# A minibinder against the ribonuclease VapC

The target was the ribonuclease VapC from Gammaproteobacteria: MSCMSDEVWFLDTNVLVYLFDVDAPAKKAVAERVFREPANLRLSTQVLQEFYVTVTRKLGRPLQPEQALQAVTHFQTYPVTTITSALVTRGIQRSIDARLSLWDSLIVETALAARADRLVTEDLQDGWTLGTLRIWNPFKA

The starting design was a minibinder of 82 residues: MIKEEFEAFLRRLDRSSLEILIRAAESGDEDFSEEEVLAGLPSSDAPTHLIIVLAIKKIIRRKGSPEAVELLRLLRRILAER

The two are predicted to dock like this:
């Protein structure tokens, strides 16, 4: 039985976005709780790119670009996986095999490359497992 | 760059907040209030600074690691400069 403090959690973009979404206080609180847990958190370059676009363009109260850059810089205190061409190829293969979108398949492959125990996401089926990787939606009521 | 942003944040903390972090880093006990550490900083910066404080907690949890040793050394240096 592993200790929760030893687990590796790969974070999907919305977990980061909700930290800054003042219009969704319940989801903001959930995201804060994810960051407070003792697990080892992991991100990717794709997650950081999507975070920037979302918080500057799609929130009801968007961040200024400089504020968003500061947040992106601060997120890099956690390990960040670079999306490589090898990951792209594996993501395409997974999308074919599992009938998932390329984007969902890529985030799954990136979480596997980060050796994550959990992929923390709102957008995939909670409880789904892929080998040792478990999909976890903490935003589910 | 990440190191510089980390140190820049720590240098903005008041003495009380630095002492909280030093005690935590010495003991490996990360069970301190983020709110107390951030109390002297503008509330408009809170989400950005919360990310750093939570990263600090994860470092403190791993007492004895190279990162935890470096953090404690940096905190003591900043406090001593005051």
């Amino acid at each position: 039985m592993s200790c929760m403090s030893d687990e590796v959690w790969f974070l999907d973009t919305n977990v980061l976005v909700y930290l800054f979404d003042v219009d969704a206080p319940a989801k903001k609180a959930v995201a804060e709780r994810v960051f407070r847990e003792p697990a080892n958190l992991r991100l990717s370059t794709q997650v950081l790119q999507e975070f920037y676009v979302t918080v500057t363009r799609k929130l009801g109260r968007p961040l200024q670009p400089e504020q968003a850059l500061q947040a992106v810089t601060h997120f890099q205190t956690y390990p960040v996986t670079t999306i490589t061409s090898a990951l792209v190829t594996r993501g395409i293969q997974r999308s074919i095999d599992a009938r998932l979108s390329l984007w969902d398949s890529l985030i799954v492959e990136t979480a596997l490359a980060a050796r994550a125990d959990r992929l923390v996401t709102e957008d995939l089926q909670d409880g789904w497992t892929l080998g040792t990787l478990r999909i976890w939606n903490p935003f589910k009521a | 760059m990440i190191k510089e942003e980390f140190e820049a944040f720590l240098r903005r903390l008041d003495r009380s907040s630095l002492e909280i972090l030093i005690r935590a880093a010495e003991s490996g006990d990360e069970d301190f209030s983020e709110e107390e550490v951030l109390a002297g900083l503008p509330s408009s910066d809170a989400p950005t600074h919360l990310i750093i404080v939570l990263a600090i907690k994860k470092i403190i949890r791993r007492k004895g690691s190279p990162e935890a040793v470096e953090l404690l050394r940096l905190l003591r240096r900043i406090l001593a400069e005051r």

The site lay mostly on the target's helices. Leu19, Phe20, Phe35, Phe75 and Tyr78 formed a hydrophobic surface, accompanied by the charged Lys28, Glu32 and Arg36 and the polar Gln67, Gln70, Thr73, His74 and Thr77. The target's N-terminus and its loop from Glu37 to Ala39 lay nearby. The binder set its fourth helix across this site, with additional contacts from its first and third helices.

All structures and binding outcomes described here were computational estimates, and none was measured.

## The flanking helices and the binder's N-terminus

The first design carried E5S, in the binder's first helix, where Glu5 had rested against the target's Thr73. Predicted affinity was essentially unchanged, and the starting design remained the current lead. Serine only grazed the target's Thr73 and His74, which suggested that the longer glutamate had contributed little.

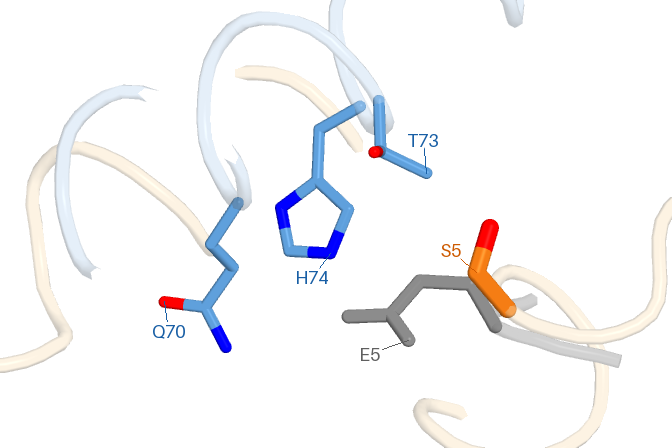
The E5S substitution, with the old side chain in gray, the new one in orange, and the target's Gln70, Thr73 and His74 in blue. Only one of the repeated predictions is pictured each time, with dashes for its possible hydrogen bonds; the text follows the consensus of the predictions, so the two can differ.

In the third helix, E34L replaced a glutamate that formed a salt bridge with the target's Arg36. Predicted affinity was lower, and the substitution was dropped. The binder could no longer be placed reliably on the target. Leucine cannot pair with a charge, so leaving that arginine without an acidic partner was a plausible cause.

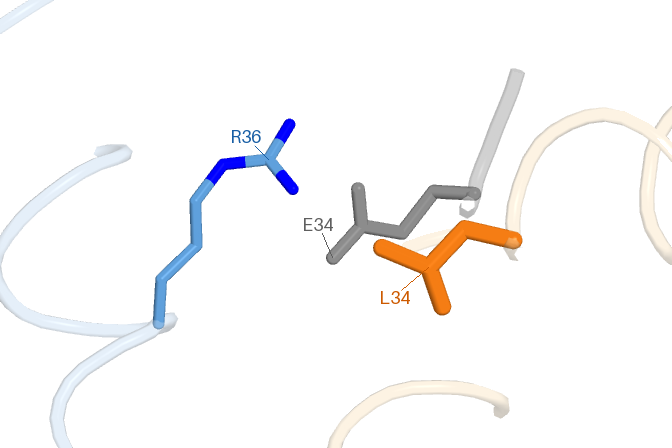
The E34L substitution beside the target's Arg36.

I2V shortened a residue in the binder's N-terminal loop that had no persistent contact with the target. The design was about level with the current lead in predicted affinity and was not kept. Valine found no lasting partner either, so the missing methyl group apparently mattered little.

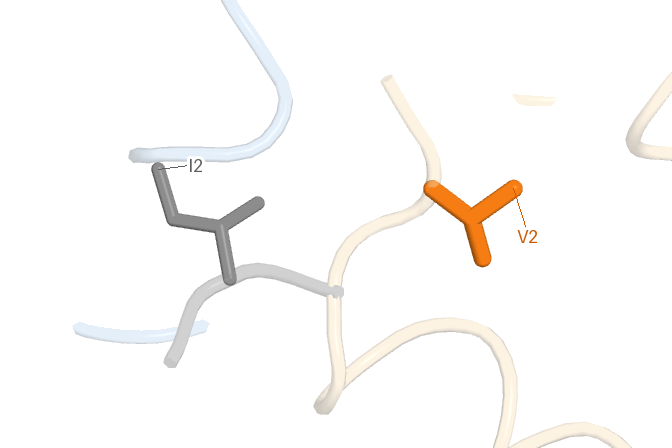
The I2V substitution, with the old binder superimposed on the new pose and no target residue near enough to draw.

E5L put a hydrophobic side chain in place of the glutamate lying against the target's Thr73. Predicted affinity hardly moved, and the binder retained Glu5. Leucine touched both Thr73 and His74 of the target, while the binder's Thr48 gained contacts with the target's Phe20 and Ala71 and a hydrogen bond to its Gln70. Additional contacts did not in themselves make a better design.

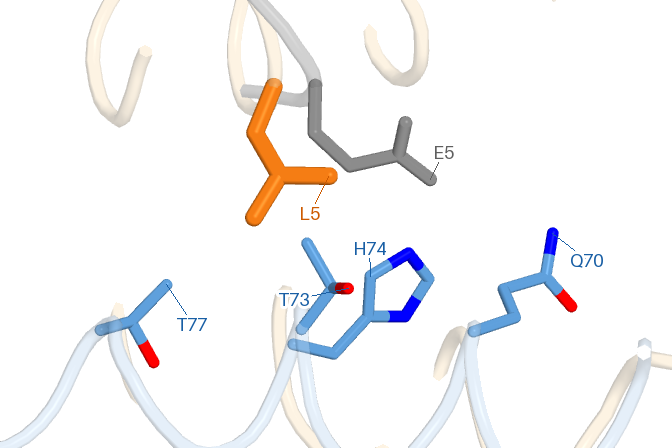
The E5L substitution with the target's Gln70, Thr73, His74 and Thr77.

## The fourth helix and the target's aromatic surface

Near the end of the binder's fourth helix, Arg61 lay against the target's Pro38 and made a hydrogen bond to its backbone. With R61F, predicted affinity stayed about the same, and the current lead stood. Phenylalanine merely brushed the target's Ser5 and Pro38. The binder's Thr48 gained the same contacts as with E5L but ceased to pack against the target's His74. The arginine's hydrogen bond appeared dispensable.

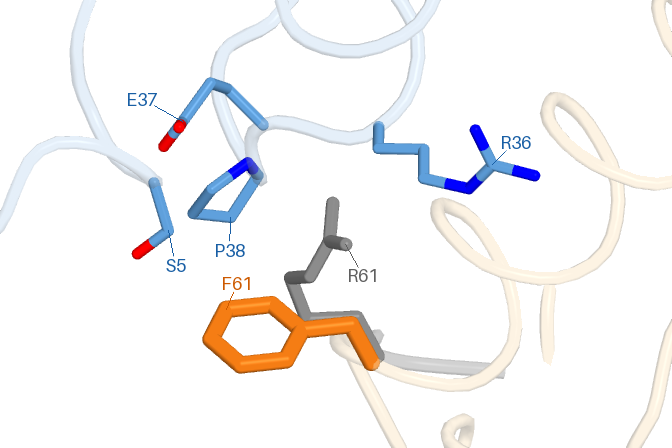
The R61F substitution near the target's Ser5, Arg36, Glu37 and Pro38.

I51D introduced an acid where the binder's Ile51 had nestled among the target's Leu19, Phe20, Phe75 and Tyr78. Predicted affinity was far lower, and the design was set aside. No dependable binding arrangement emerged. A carboxylate among these side chains would give up its water with no countercharge in return, which probably explained the loss.

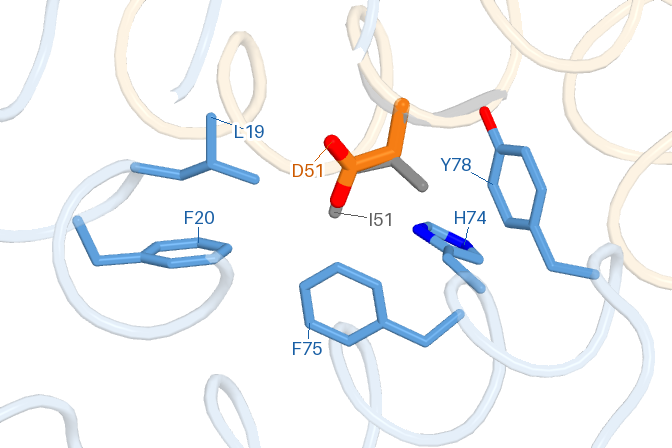
The I51D variant overlaid on the earlier pose, with the target's Leu19, Phe20, His74, Phe75 and Tyr78.

I51A+L54E altered the same isoleucine together with the binder's Leu54, which had leaned on the target's Phe35 and Arg36. The pair gave much lower predicted affinity and was discarded. The binder's placement was again uncertain. Alanine may have left a hollow over the aromatic surface, and glutamate may have suited the target's Phe35 poorly despite the neighboring arginine, but the two effects could not be separated.

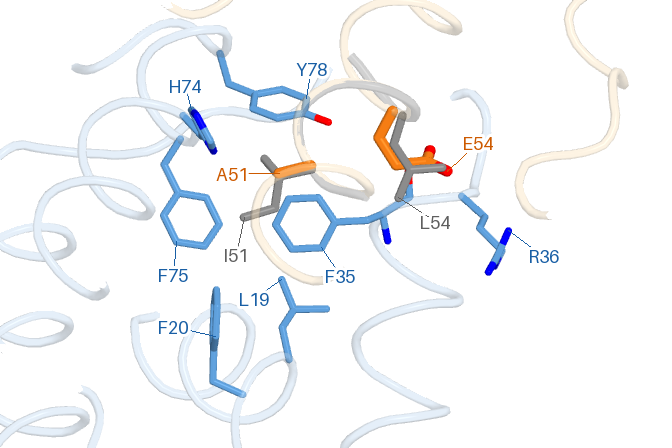
The I51A+L54E variant overlaid on the earlier pose, with target residues including Phe20, Phe35, Arg36, Phe75 and Tyr78.

R61S exchanged the arginine at the target's Pro38 for a small polar residue. No appreciable change in predicted affinity followed, and it was not adopted. Serine made only glancing contact with the target's Ser2 and Met4, and the binder's Thr48 again picked up the target's Phe20, Gln70 and Ala71. Since both a large and a small replacement were tolerated, the arginine seemed to add little.

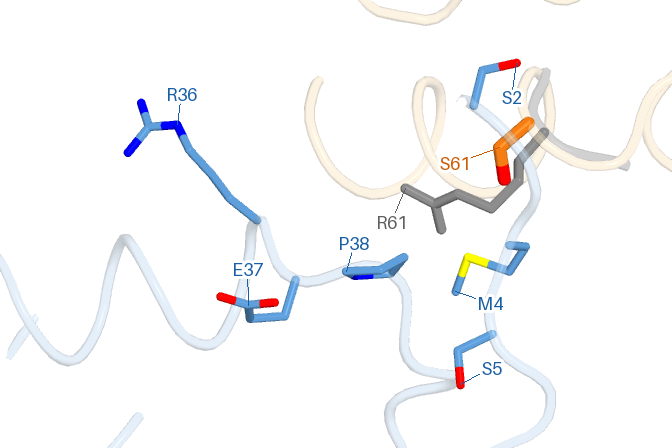
The R61S substitution with target residues including Ser2, Met4 and Pro38.

E34I+I51F removed the salt bridge to the target's Arg36 and enlarged the residue facing its Leu19, Phe20, Phe75 and Tyr78. Predicted affinity was comparable to that of the current lead, which was retained. The binder shifted, bringing Ile34 against the target's Glu32 and Phe51 against the target's Leu19, Phe20, Ala71, His74 and Phe75. The binder's Glu5 and Thr48 lost packing contacts, while its Glu30 and Glu35 formed salt bridges with the target's Arg36 and Lys28, respectively. A replacement partner for that arginine might explain why losing the binder's Glu34 was tolerated here, unlike in E34L.

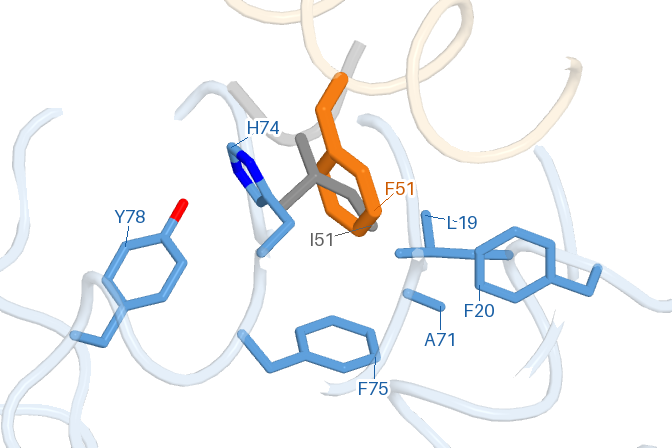
The I51F substitution among the target's Leu19, Phe20, Ala71, His74, Phe75 and Tyr78.

## The two ends of the fourth helix

T48I+R61I changed both ends of the helix. The binder's Thr48 had touched the target's Gln70 and His74, with a backbone hydrogen bond to the histidine, and its Arg61 had met the target's Pro38. Predicted affinity was far higher, and this design became the current lead.

The new Ile48 fitted against the target's Phe20, Gln67, Gln70 and Ala71, and the new Ile61 against the target's Ser2, Cys3 and Met4. Between them, the binder's Ile51 and Ile52 reached the target's Ala71 and Thr77, respectively. The pair probably lengthened the helix's hydrophobic contact face, although this design alone could not apportion the gain.

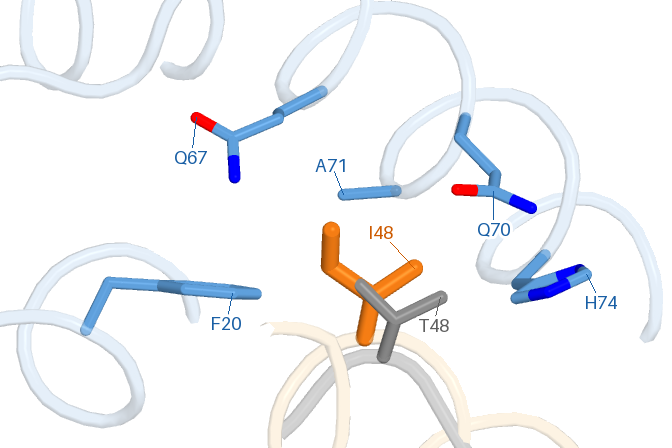
The T48I substitution with the target's Phe20, Gln67, Gln70, Ala71 and His74.

I61R kept the binder's Ile48 but restored arginine where isoleucine had met the target's Ser2, Cys3 and Met4. The reversal gave lower predicted affinity, so the binder's Ile61 stayed. Arginine returned to the target's Pro38 and gave up the N-terminal contacts. This isolated a contribution from Ile61, at least in a binder carrying Ile48. Because phenylalanine had earlier made no difference there, fit may have mattered as well as hydrophobicity.

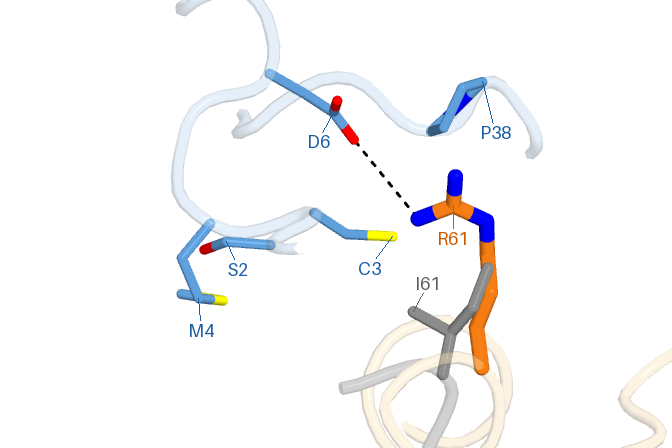
The I61R substitution with the target's Ser2, Cys3, Met4, Asp6 and Pro38.

## The rim around the target's Thr77

M1G+I2M changed the binder's first two residues, neither of which touched the target consistently. Predicted affinity came out lower, and neither substitution was carried forward. The new Met2 reached the target's Thr77 and glycine stayed unengaged, but the binder's Lys3 lost its hydrogen bond to the backbone of the target's Gln76. A rearranged or looser terminus was a possible cause, attributable to either substitution or both.

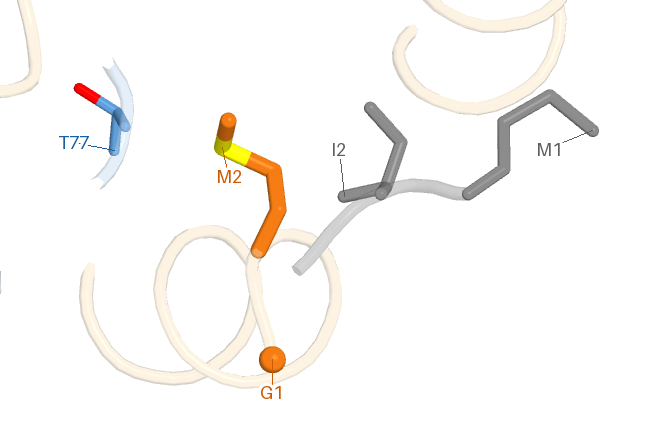
The M1G+I2M substitutions near the target's Thr77, with the old binder superimposed on the new pose.

E5P placed proline early in the first helix, where glutamate still contacted the target's Thr73. This left predicted affinity much as it was, and the current lead did not change. Proline lay against the target's Thr73 and Thr77, and the binder's Ile48 added packing and a backbone hydrogen bond with the target's His74. Proline is often accommodated in a helix's first turn, which may explain the tolerance.

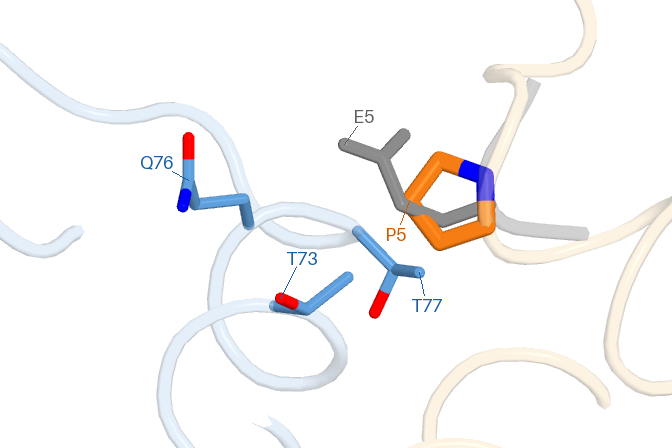
The E5P substitution beside the target's Thr73, Gln76 and Thr77.

## The surface around the target's Phe20 and Phe35

At the start of the fourth helix, P47D replaced a proline that sat against the target's Phe20. Predicted affinity was higher, and the design took over as the current lead. Aspartate preserved that contact and formed a salt bridge with the target's Lys28. The new pairing apparently outweighed both the nearby negative charge of the target's Glu32 and the loss of a hydrogen bond from the binder's Lys58 to the backbone of the target's Ala39.

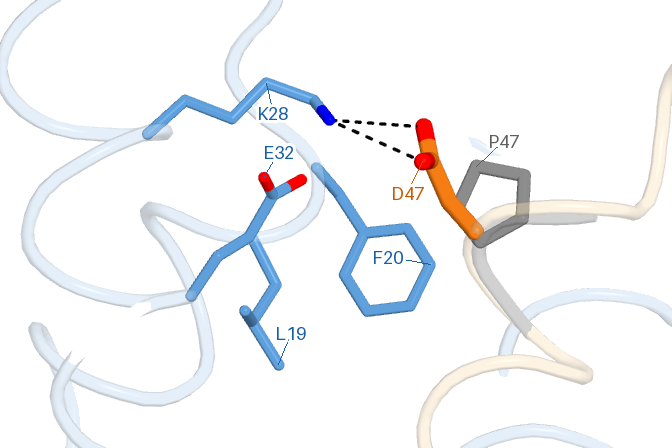
The P47D substitution with the target's Leu19, Phe20, Lys28 and Glu32.

L54I moved the branch point of the side chain lying on the target's Phe35 and Arg36. The two isomers gave similar predicted affinity, and isoleucine was not adopted. It kept both partners. Elsewhere, the binder's Lys58 regained its bond to the target's Ala39, the binder's Leu50 lost touch with the target's Glu32, and the binder's Lys57 approached the like charge of the target's Arg36. These small changes may have offset one another.

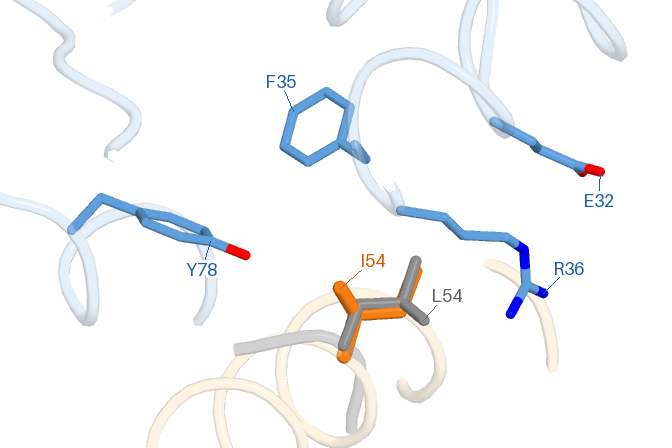
The L54I substitution with the target's Glu32, Phe35, Arg36 and Tyr78.

L54F presented an aromatic ring, in place of leucine, to the target's Phe35 and Arg36. The result was higher predicted affinity, and the substitution joined the current lead. Phenylalanine had the same two partners, and the binder's Leu50 again parted from the target's Glu32, so the contacts alone did not explain the gain. A broad ring can pack well against both another ring and arginine's flat charged group, which may have distinguished it from leucine and isoleucine.

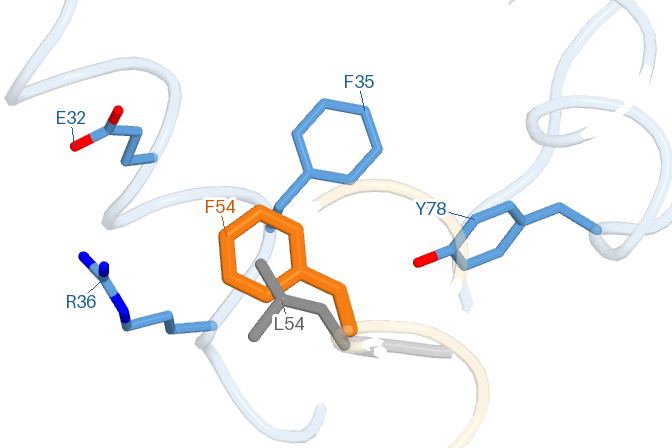
The L54F substitution with the target's Glu32, Phe35, Arg36 and Tyr78.

D45L+I51V altered a binder loop residue that skimmed the target's Gln67 and trimmed the isoleucine now seated on the target's Phe20, Ala71, His74 and Phe75. Predicted affinity was far lower, and the pair was rejected. Leucine still scarcely reached the glutamine. Valine lost the target's Ala71 but kept the other partners, and the binder's Phe54 gained a contact with the target's Glu32. Underfilling at binder position 51 would agree with the earlier designs, but removing the loop aspartate could also have been responsible.

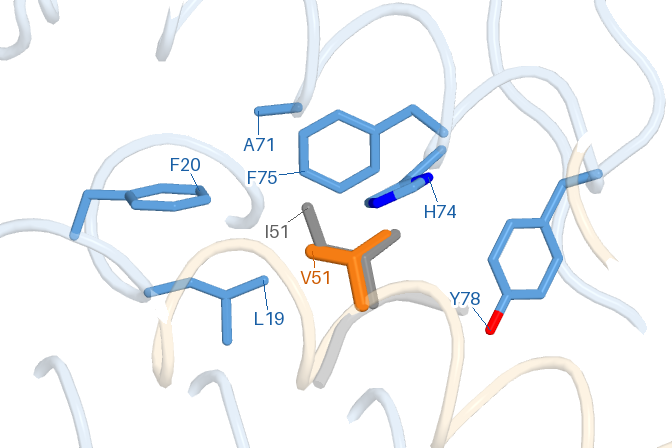
The I51V substitution among the target's Leu19, Phe20, Ala71, His74, Phe75 and Tyr78.

## The interface as a whole

The best design carried P47D+T48I+L54F+R61I: MIKEEFEAFLRRLDRSSLEILIRAAESGDEDFSEEEVLAGLPSSDADIHLIIVFAIKKIIIRKGSPEAVELLRLLRRILAER

Its predicted affinity was far higher than that of the starting design, and its interface was modelled with confidence.

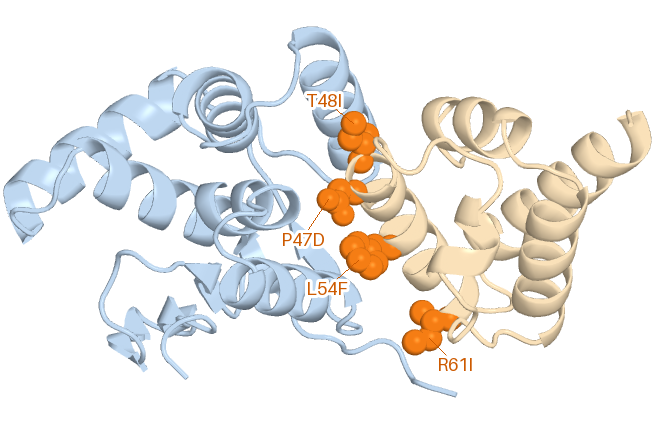
The whole final complex, with the target in pale blue, the binder in pale orange, and side chains that differ from the start as orange spheres.

The predictions favored a binder helix with a long hydrophobic face. At its center, position 51 called for a substantial nonpolar side chain over the target's Phe20 and Phe75. Isoleucine served, and phenylalanine was tolerated in a shifted pose alongside E34I. The preferred face continued with Ile48 toward the target's Phe20 and Ala71, Phe54 against the target's Phe35 and Arg36, and Ile61 against the target's N-terminus, although the evidence for Ile48 came from a paired substitution.

Around that face, the predictions favored acids opposite basic residues, with the binder's Asp47 at the target's Lys28 and the binder's Glu34 at the target's Arg36. In the final model, the binder's Lys58 made hydrogen bonds to the target's backbone at Phe35, Glu37 and Ala39, but its importance was never tested. Binder position 5 accepted varied side chains without benefit.

The changes to avoid, by these predictions, were an acid at binder position 51 and the loss of Glu34 without another partner for the target's Arg36. Smaller residues at binder position 51, glutamate at 54, leucine at 45 and the M1G+I2M terminus were also disfavored, though each was seen only in a design with two substitutions.